Engineer: The target is YhcF, a GntR family DNA-binding transcriptional regulator from Eubacteriales.

Target sequence: MEFRTDIPIYRQIATSIKEQIASGCLHPGDKLLSVREYSVFYEVSALTIQRAMQLLDREGVIHSQKGVGSFVKDGAGEIVKKDMVARLVKEFVTSMKNTGASKDEIMKLVEREAGEQEYDGT

Starting minibinder: SIREELERKRAEYGRMIARAERMLSASRSGKAKYSPQKIAQIMRLRDFYKSAYNFVEALLKELQ

Here is the predicted structure of the unmutated complex.
């Protein structure tokens, strides 16, 4: 995987695993690949995978059983959905600020798209 | 640009497909041992990135 330089690699791996959960590639109760297997797949150190797995555990997306492995937690889908929405909002706001849009302009655009009406309210 | 970002994503997804396929090939040749559950999981990873690759390909076609 080719990683962005502005985000820690272990966070990008955790996001990739959440995307697999959201798409149905991973289901609640599934046993995750091992640290070694993820290290092969992502081409990163075992330490980087361990950090990604620890983050997922802390977020309630997976749980680990020592000597057994790590498993997708019940309710991971809700957590992942909430995280994906938050990330999309952050990316949208960042992109809009980069075009020079003000806070008020951003809020107006969001209100219009969410309201199904094409006109500003009066 | 959006085109350049999509081309970068396409290249990334292609590499992820290739890595999953190398892991499956290593299992078939005996160079790696994966349980049937892990083989199925690696196959689903491959298919996930194939779908993402095909979606980006379709978007790039519409930009031409």
């Amino acid at each position: 995987m080719e990683f962005r330089t502005d985000i820690p690699i272990y966070r990008q791996i955790a996001t990739s695993i959440k995307e697999q959960i959201a798409s149905g590639c991973l289901h609640p109760g599934d046993k995750l690949l091992s640290v070694r297997e993820y290290s092969v797949f992502y081409e990163v150190s075992a330490l980087t995978i361990q950090r990604a797995m620890q983050l997922l555990d802390r977020e309630g997306v997976i749980h680990s059983q020592k000597g057994v492995g790590s498993f997708v937690k019940d309710g991971a889908g809700e957590i992942v959905k909430k995280d994906m929405v938050a990330r999309l909002v952050k990316e949208f706001v960042t992109s809009m600020k980069n075009t020079g849009a003000s806070k008020d302009e951003i809020m107006k655009l969001v209100e219009r798209e969410a309201g199904e009406q094409e006109y500003d309210g009066t | 640009s959006i085109r350049e970002e999509l081309e970068r994503k396409r290249a990334e997804y292609g590499r992820m497909i290739a890595r999953a396929e190398r892991m499956l090939s290593a299992s078939r040749s005996g160079k790696a041992k994966y349980s049937p559950q892990k083989i199925a999981q690696i196959m689903r990873l491959r298919d996930f990135y194939k779908s993402a690759y095909n979606f980006v390909e379709a978007l790039l076609k519409e930009l031409q």

Analyst: Every structure and binding outcome here is a computer prediction, not a measurement.

Engineer: The first trial changes binder Arg15 to Asn and Phe48 to Ile. Arg15 forms a salt bridge with target Glu2, and Phe48 rests against target Ser23. Does this help or harm binding?

Analyst: It harms predicted binding, so the starting sequence remains the working design. The variant has no reliable modelled placement, which leaves no contacts to explain the loss or separate the changes.

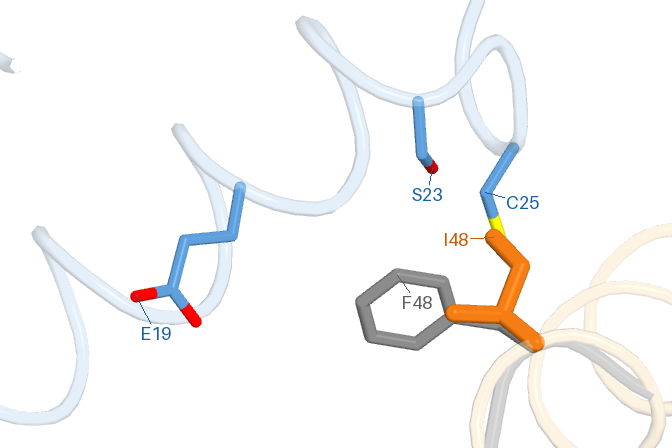
Phe48 to Ile, overlaid on the earlier pose near target Glu19, Ser23 and Cys25, with the old side chain gray, the new one orange and target residues blue. In every panel, a dashed line is a polar contact in that particular model; a bond that most other predictions lack is treated as absent in the text.

Engineer: Next come Arg19 to Gln and Tyr49 to Phe. Both touch target Phe41. Arg19 also meets target Met1 and pairs with Glu43, while Tyr49 hydrogen-bonds to target Ser16. What happens to the bound state?

Analyst: It is predicted to be stabilised, and both changes carry forward. Gln19 hydrogen-bonds to the target's Val40 backbone and touches its Phe41 and Glu43. Phe49 keeps the contact with target Phe41. Less polar groups may suit that ring's surroundings, though neither change is isolated.

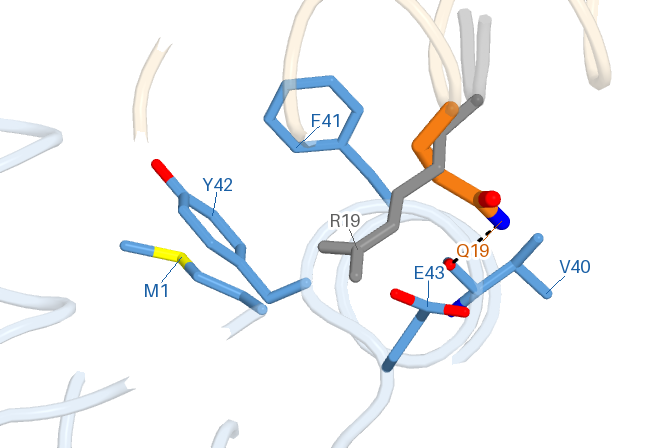
Arg19 to Gln, with target Met1, Val40, Phe41, Tyr42 and Glu43.

Engineer: Take Arg44 to Gly with Phe48 to Leu. Arg44 grazes target Cys25, and Phe48 now covers target Glu19, Gln20, Ser23 and Cys25. Is binding kept, gained or lost?

Analyst: Some is likely lost, so we keep neither. Gly44 still only grazes target Cys25, and Leu48 retains just target Gln20. The broad ring may cover this patch better, but glycine could also loosen the binder's second helix.

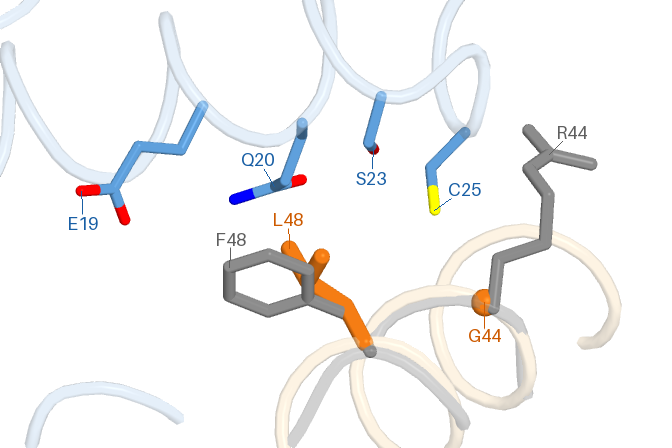
Phe48 to Leu and Arg44 to Gly, with the old binder overlaid on the new pose beside target Glu19, Gln20, Ser23 and Cys25.

Engineer: Binder Lys38 makes a salt bridge with target Glu37. Is Lys38 to Thr an improvement on the working design?

Analyst: Yes, a large predicted improvement, and it carries forward. Thr38 sits against target Glu37 and hydrogen-bonds to it. A compact side chain probably fits here better than a long, flexible one, even without the charge.

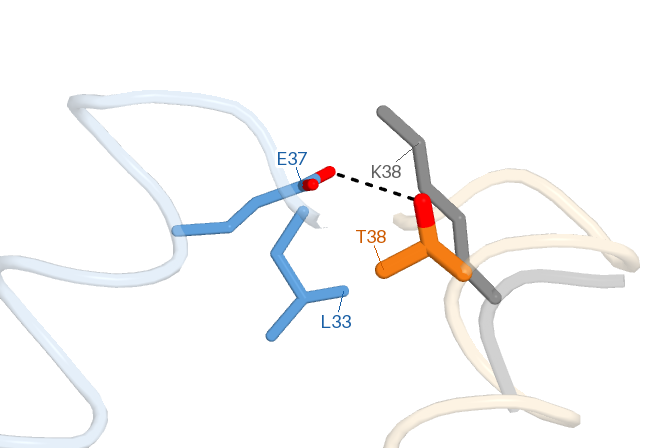
Lys38 to Thr, with target Leu33 and Glu37.

Engineer: Now Arg15 to His and Gln19 to Asn. Arg15 pairs with target Glu2, and Gln19 bonds to the target's Val40 backbone. Help or harm?

Analyst: Neither, in the prediction, so the working design stands. His15 touches target Met1, Asn19 bonds to the backbone of target Phe41 instead, and binder Arg22 picks up target Glu43. The new contacts may offset the lost ones.

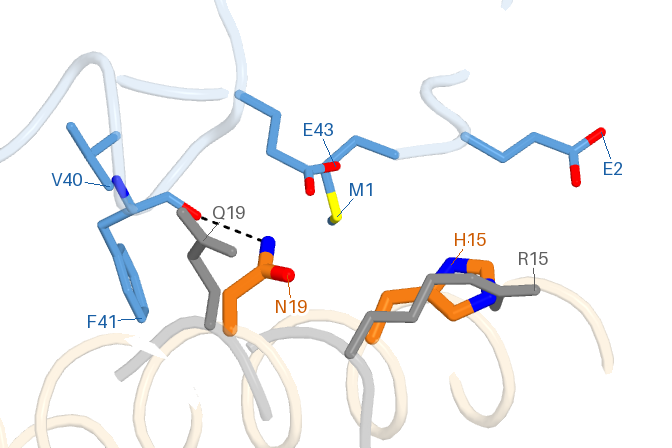
Gln19 to Asn and Arg15 to His, with target Met1, Glu2, Val40, Phe41 and Glu43.

Engineer: Binder Met16 nestles among target Met1, Phe41 and Tyr42. How does Met16 to Val affect the bound state?

Analyst: The modelled complex is destabilised, so Met16 stays. Valine reaches target Met1 and Phe41 but not Tyr42. Its branching close to the backbone may suit this helical position poorly; the lost contact need not be the cause.

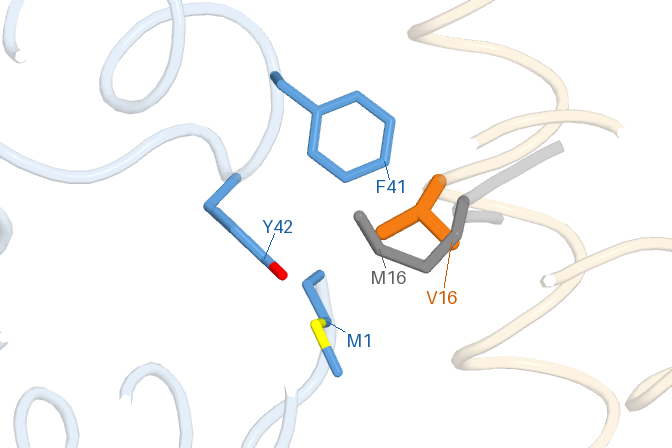
Met16 to Val, with target Met1, Phe41 and Tyr42.

Engineer: Does Arg15 to Gln, alone, keep, gain or lose binding? Arg15 still has its salt bridge to target Glu2.

Analyst: It likely keeps it, and is not adopted. Gln15 hydrogen-bonds to the backbone of target Glu2, which suggests that a positive charge is optional here.

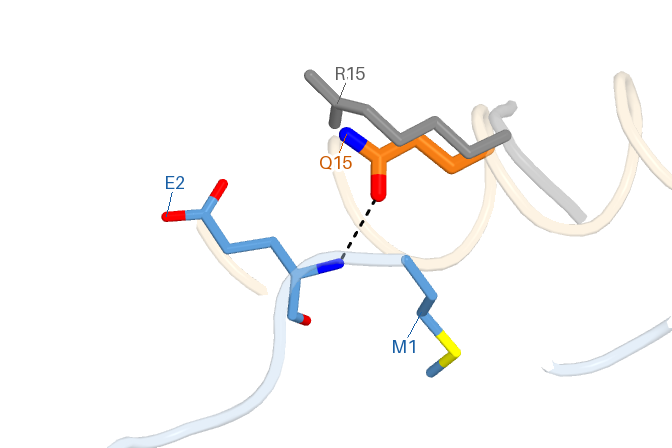
Arg15 to Gln, with target Met1 and Glu2.

Engineer: Consider Met16 to Ser with Gln41 to Ile. Met16 contacts target Met1, Phe41 and Tyr42, and binder Gln41 touches target Leu33. An improvement?

Analyst: No, it is predicted to be on par, and we keep neither. Ser16 only brushes target Phe41, while Ile41 lies against target Leu33. That hydrophobic pairing, or binder Arg44's new hydrogen bond to target His27, may compensate. Lost packing at binder position 16 does not by itself predict the outcome.

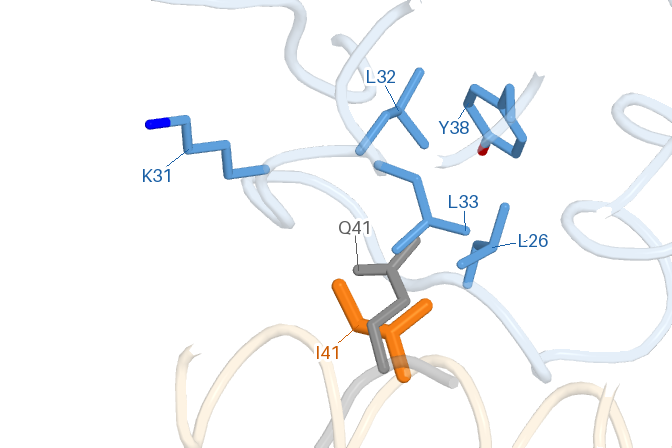
Gln41 to Ile, with target Leu26, Lys31, Leu32, Leu33 and Tyr38.

Engineer: And Met16 to Trp, in that same cluster of target Met1, Phe41 and Tyr42? Does it help or harm?

Analyst: It greatly harms predicted binding and is dropped. Trp16 touches target Phe3, Phe41 and Tyr42 but loses Met1. Binder Glu12 also loses target Met1, and Arg15 its salt bridge to target Glu2. The bulky ring probably displaces the target's N-terminus.

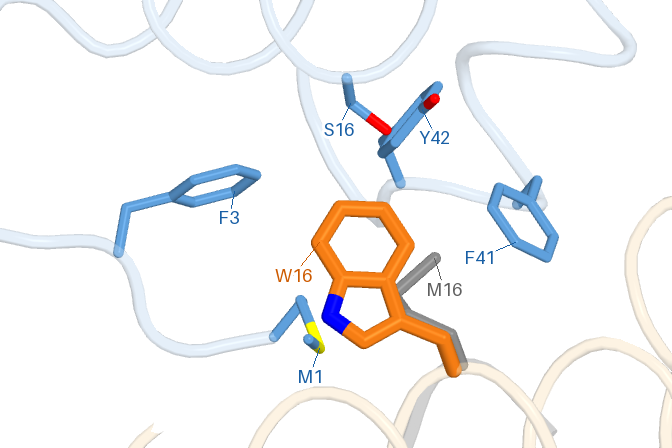
Met16 to Trp, with target Met1, Phe3, Ser16, Phe41 and Tyr42.

Engineer: This trial pairs Glu12 to Asp with Met23 to Glu. Glu12 touches target Met1, and Met23 lies across target Val40 and Phe41. What is the effect on the bound state?

Analyst: It is strongly destabilised in the model, so both are discarded. Asp12 sits near the like charge of target Glu2, and Glu23 keeps only target Val40. Repulsion and a charge on a hydrophobic patch are both plausible causes.

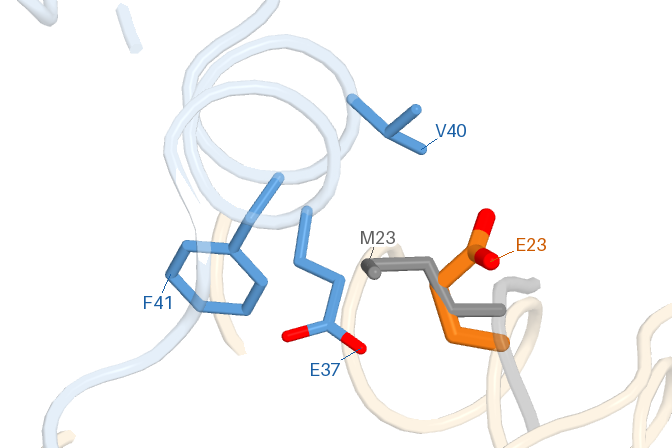
Met23 to Glu, with target Glu37, Val40 and Phe41.

Engineer: What about Arg15 to Ala with Ala20 to Pro? Arg15 pairs with target Glu2, and Ala20 skims target Phe41. Kept, gained or lost?

Analyst: Much binding is likely lost, and the working design stands. Ala15 hardly reaches target Glu2, while Pro20 presses against target Phe41. I suspect proline disrupts the binder's first helix, since the salt bridge has looked dispensable, but this trial cannot separate them.

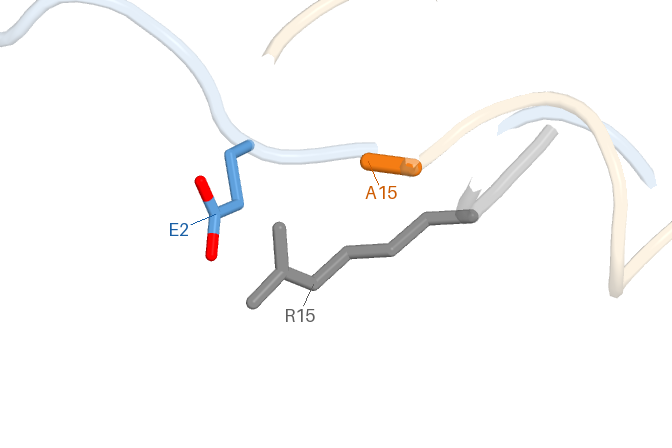
Arg15 to Ala, with target Glu2.

Engineer: Binder Thr38 touches and hydrogen-bonds to target Glu37. Does Thr38 to Tyr improve on it?

Analyst: No, it is a predicted step backward, so Thr38 stays. Tyrosine reaches target Leu33 and bonds to the target's Glu37 backbone, but binder Tyr34 loses target Glu37 and binder Leu45 loses target Gln20. The ring may push its neighbours out of place.

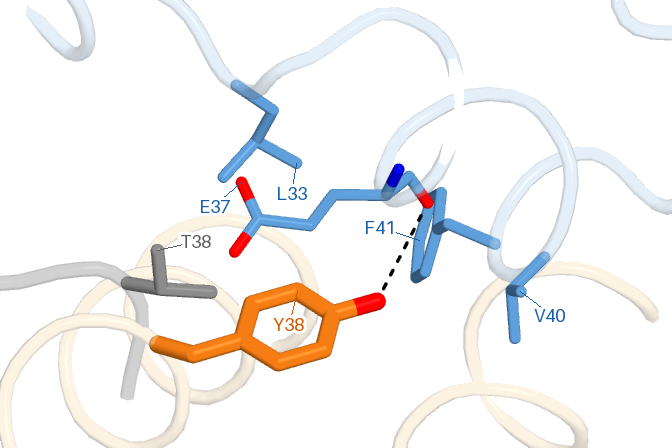
Thr38 to Tyr, with target Leu33, Glu37, Val40 and Phe41.

Engineer: Next, Glu12 to Phe and Met16 to Leu. Both touch target Met1, and Met16 also meets target Phe41 and Tyr42. Help or harm?

Analyst: The pair helps predicted binding and joins the working design. Phe12 spreads over target Met1, Glu2 and Phe3, while Leu16 preserves methionine's contacts. Binder Arg8 and Ala11 also gain target Glu2. Better hydrophobic cover of the target's N-terminus is a likely reason, though the credit belongs to the pair.

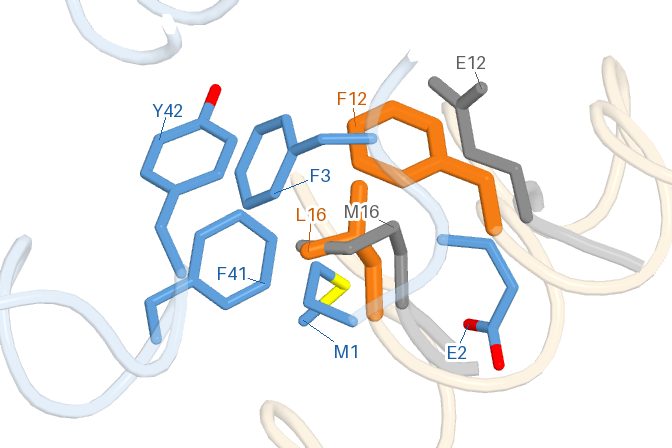
Met16 to Leu and Glu12 to Phe, with target Met1, Glu2, Phe3, Phe41 and Tyr42.

Engineer: Binder Ala11 touches target Glu2, and Thr38 hydrogen-bonds to target Glu37. How do Ala11 to Val and Thr38 to Val affect the bound state?

Analyst: It is essentially unaltered in the prediction, and neither is adopted. Each valine keeps its partner, but the hydrogen bond goes. Since valine resembles threonine in shape, compactness may matter more than the hydroxyl at binder position 38.

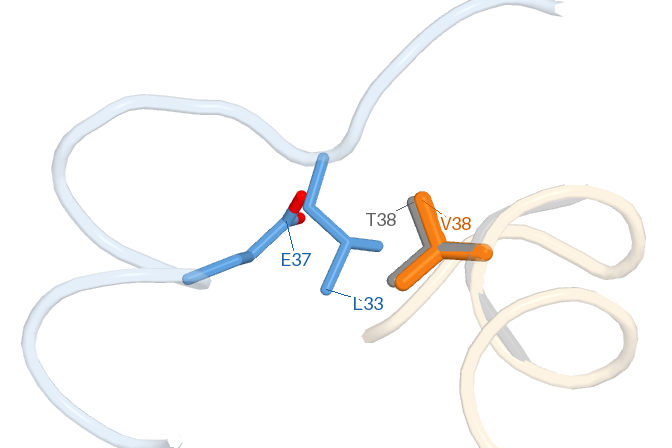
Thr38 to Val, with target Leu33 and Glu37.

Engineer: Take Gln41 to Leu with Leu45 to Ile. Both contact target Leu33, and Leu45 also meets target Gln20 and Phe41. Is binding kept, gained or lost?

Analyst: Likely kept, with no update to the working design. Leu41 adds target Leu32, Ile45 gives up target Gln20, and binder Thr38 loses target Glu37. The gains and losses may roughly cancel.

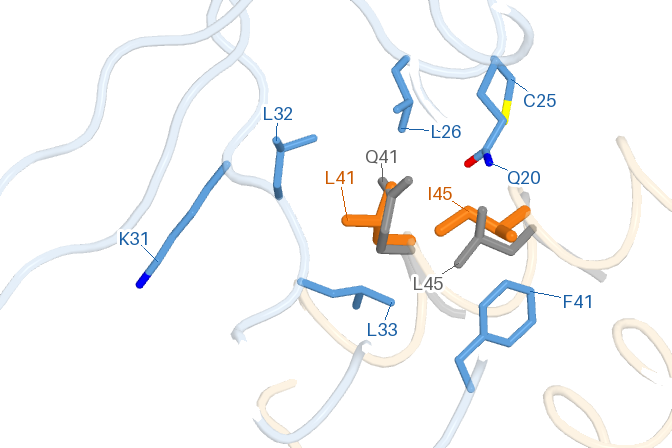
Leu45 to Ile and Gln41 to Leu, with target Gln20, Cys25, Leu26, Lys31, Leu32, Leu33 and Phe41.

Engineer: Binder Arg15 now touches target Met1 and pairs with target Glu43. Is Arg15 to Lys an improvement?

Analyst: No, predicted binding is on par, so Arg15 stays. Lysine keeps target Met1 and pairs with target Glu2 instead. One exposed salt bridge seems about as useful as the other.

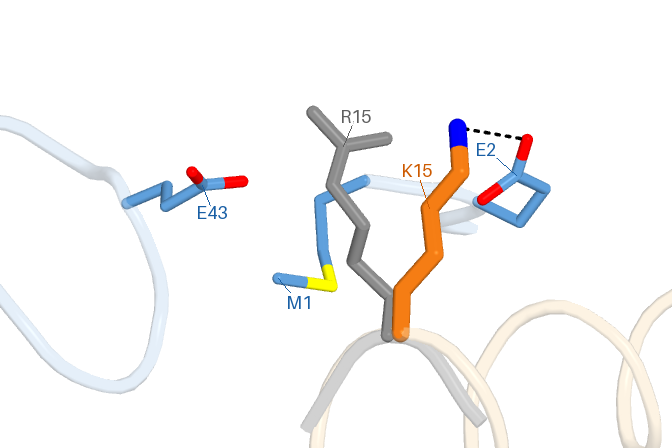
Arg15 to Lys, with target Met1, Glu2 and Glu43.

Engineer: Now Ala11 to Asn and Ala20 to Asn. These alanines touch target Glu2 and Phe41, respectively. Help or harm?

Analyst: They harm predicted binding and are dropped. Asn11 hydrogen-bonds to target Glu2 and Asn20 still meets target Phe41, but binder Arg8 loses its bond to target Glu2, and Phe12 its contact there. Asparagine favors helices less than alanine and may sit poorly beside an aromatic ring; either site could be responsible.

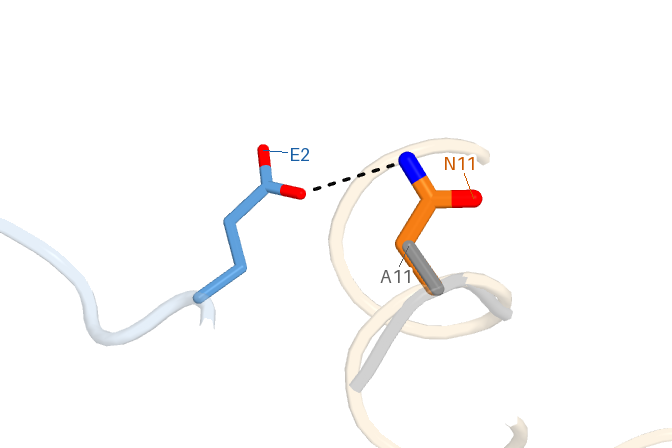
Ala11 to Asn, with target Glu2.

Engineer: Consider Phe12 to Tyr with Arg44 to Leu. Phe12 covers target Met1, Glu2 and Phe3. Arg44 now hydrogen-bonds to the target's Cys25 backbone and His27, and pairs with its Asp30. What happens to the bound state?

Analyst: It is predicted to be about unaltered, so neither is kept. Tyr12 preserves the ring's contacts, while Leu44 scarcely reaches target Cys25. Arginine's polar network may contribute little, unless tyrosine masks its loss.

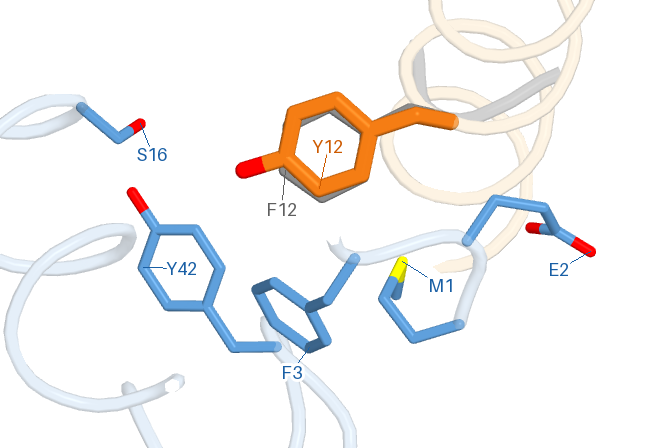
Phe12 to Tyr, with target Met1, Glu2, Phe3, Ser16 and Tyr42.

Engineer: Which design is best overall?

Analyst: The one combining Glu12 to Phe, Met16 to Leu, Arg19 to Gln, Lys38 to Thr and Tyr49 to Phe. Its modelled interface is confident, and its predicted binding is far better than the start's.

Final sequence: SIREELERKRAFYGRLIAQAERMLSASRSGKAKYSPQTIAQIMRLRDFFKSAYNFVEALLKELQ

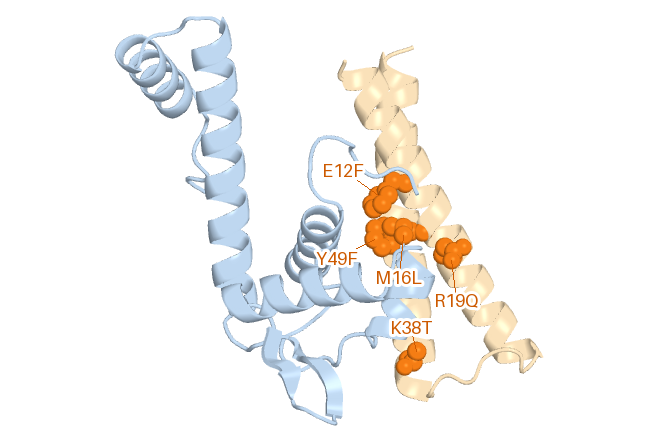
The final complex, with the target pale blue, the binder pale orange and side chains that differ from the start as orange spheres.

Engineer: What does this target want from a binder?

Analyst: The predictions favor hydrophobic cover around target Phe41, supplied by binder Leu16, Ala20, Met23, Leu45 and Phe49, with Gln19 bonding to the neighbouring target backbone. They favor an aromatic ring at binder position 12 over the target's N-terminus, Phe48 across target Gln20, Ser23 and Cys25, and a compact residue at binder position 38 beside target Glu37. That last preference is the clearest, since many others rest on paired changes. Binder positions 15, 41 and 44 appear more tolerant, and individual salt bridges often look replaceable.

The predictions disfavor Trp or Val at binder position 16, and Lys or Tyr at 38. With less certainty, they argue against acidic residues at binder positions 12 and 23, smaller aliphatic residues at 48, and proline, glycine or asparagine at the helical sites where they accompanied losses.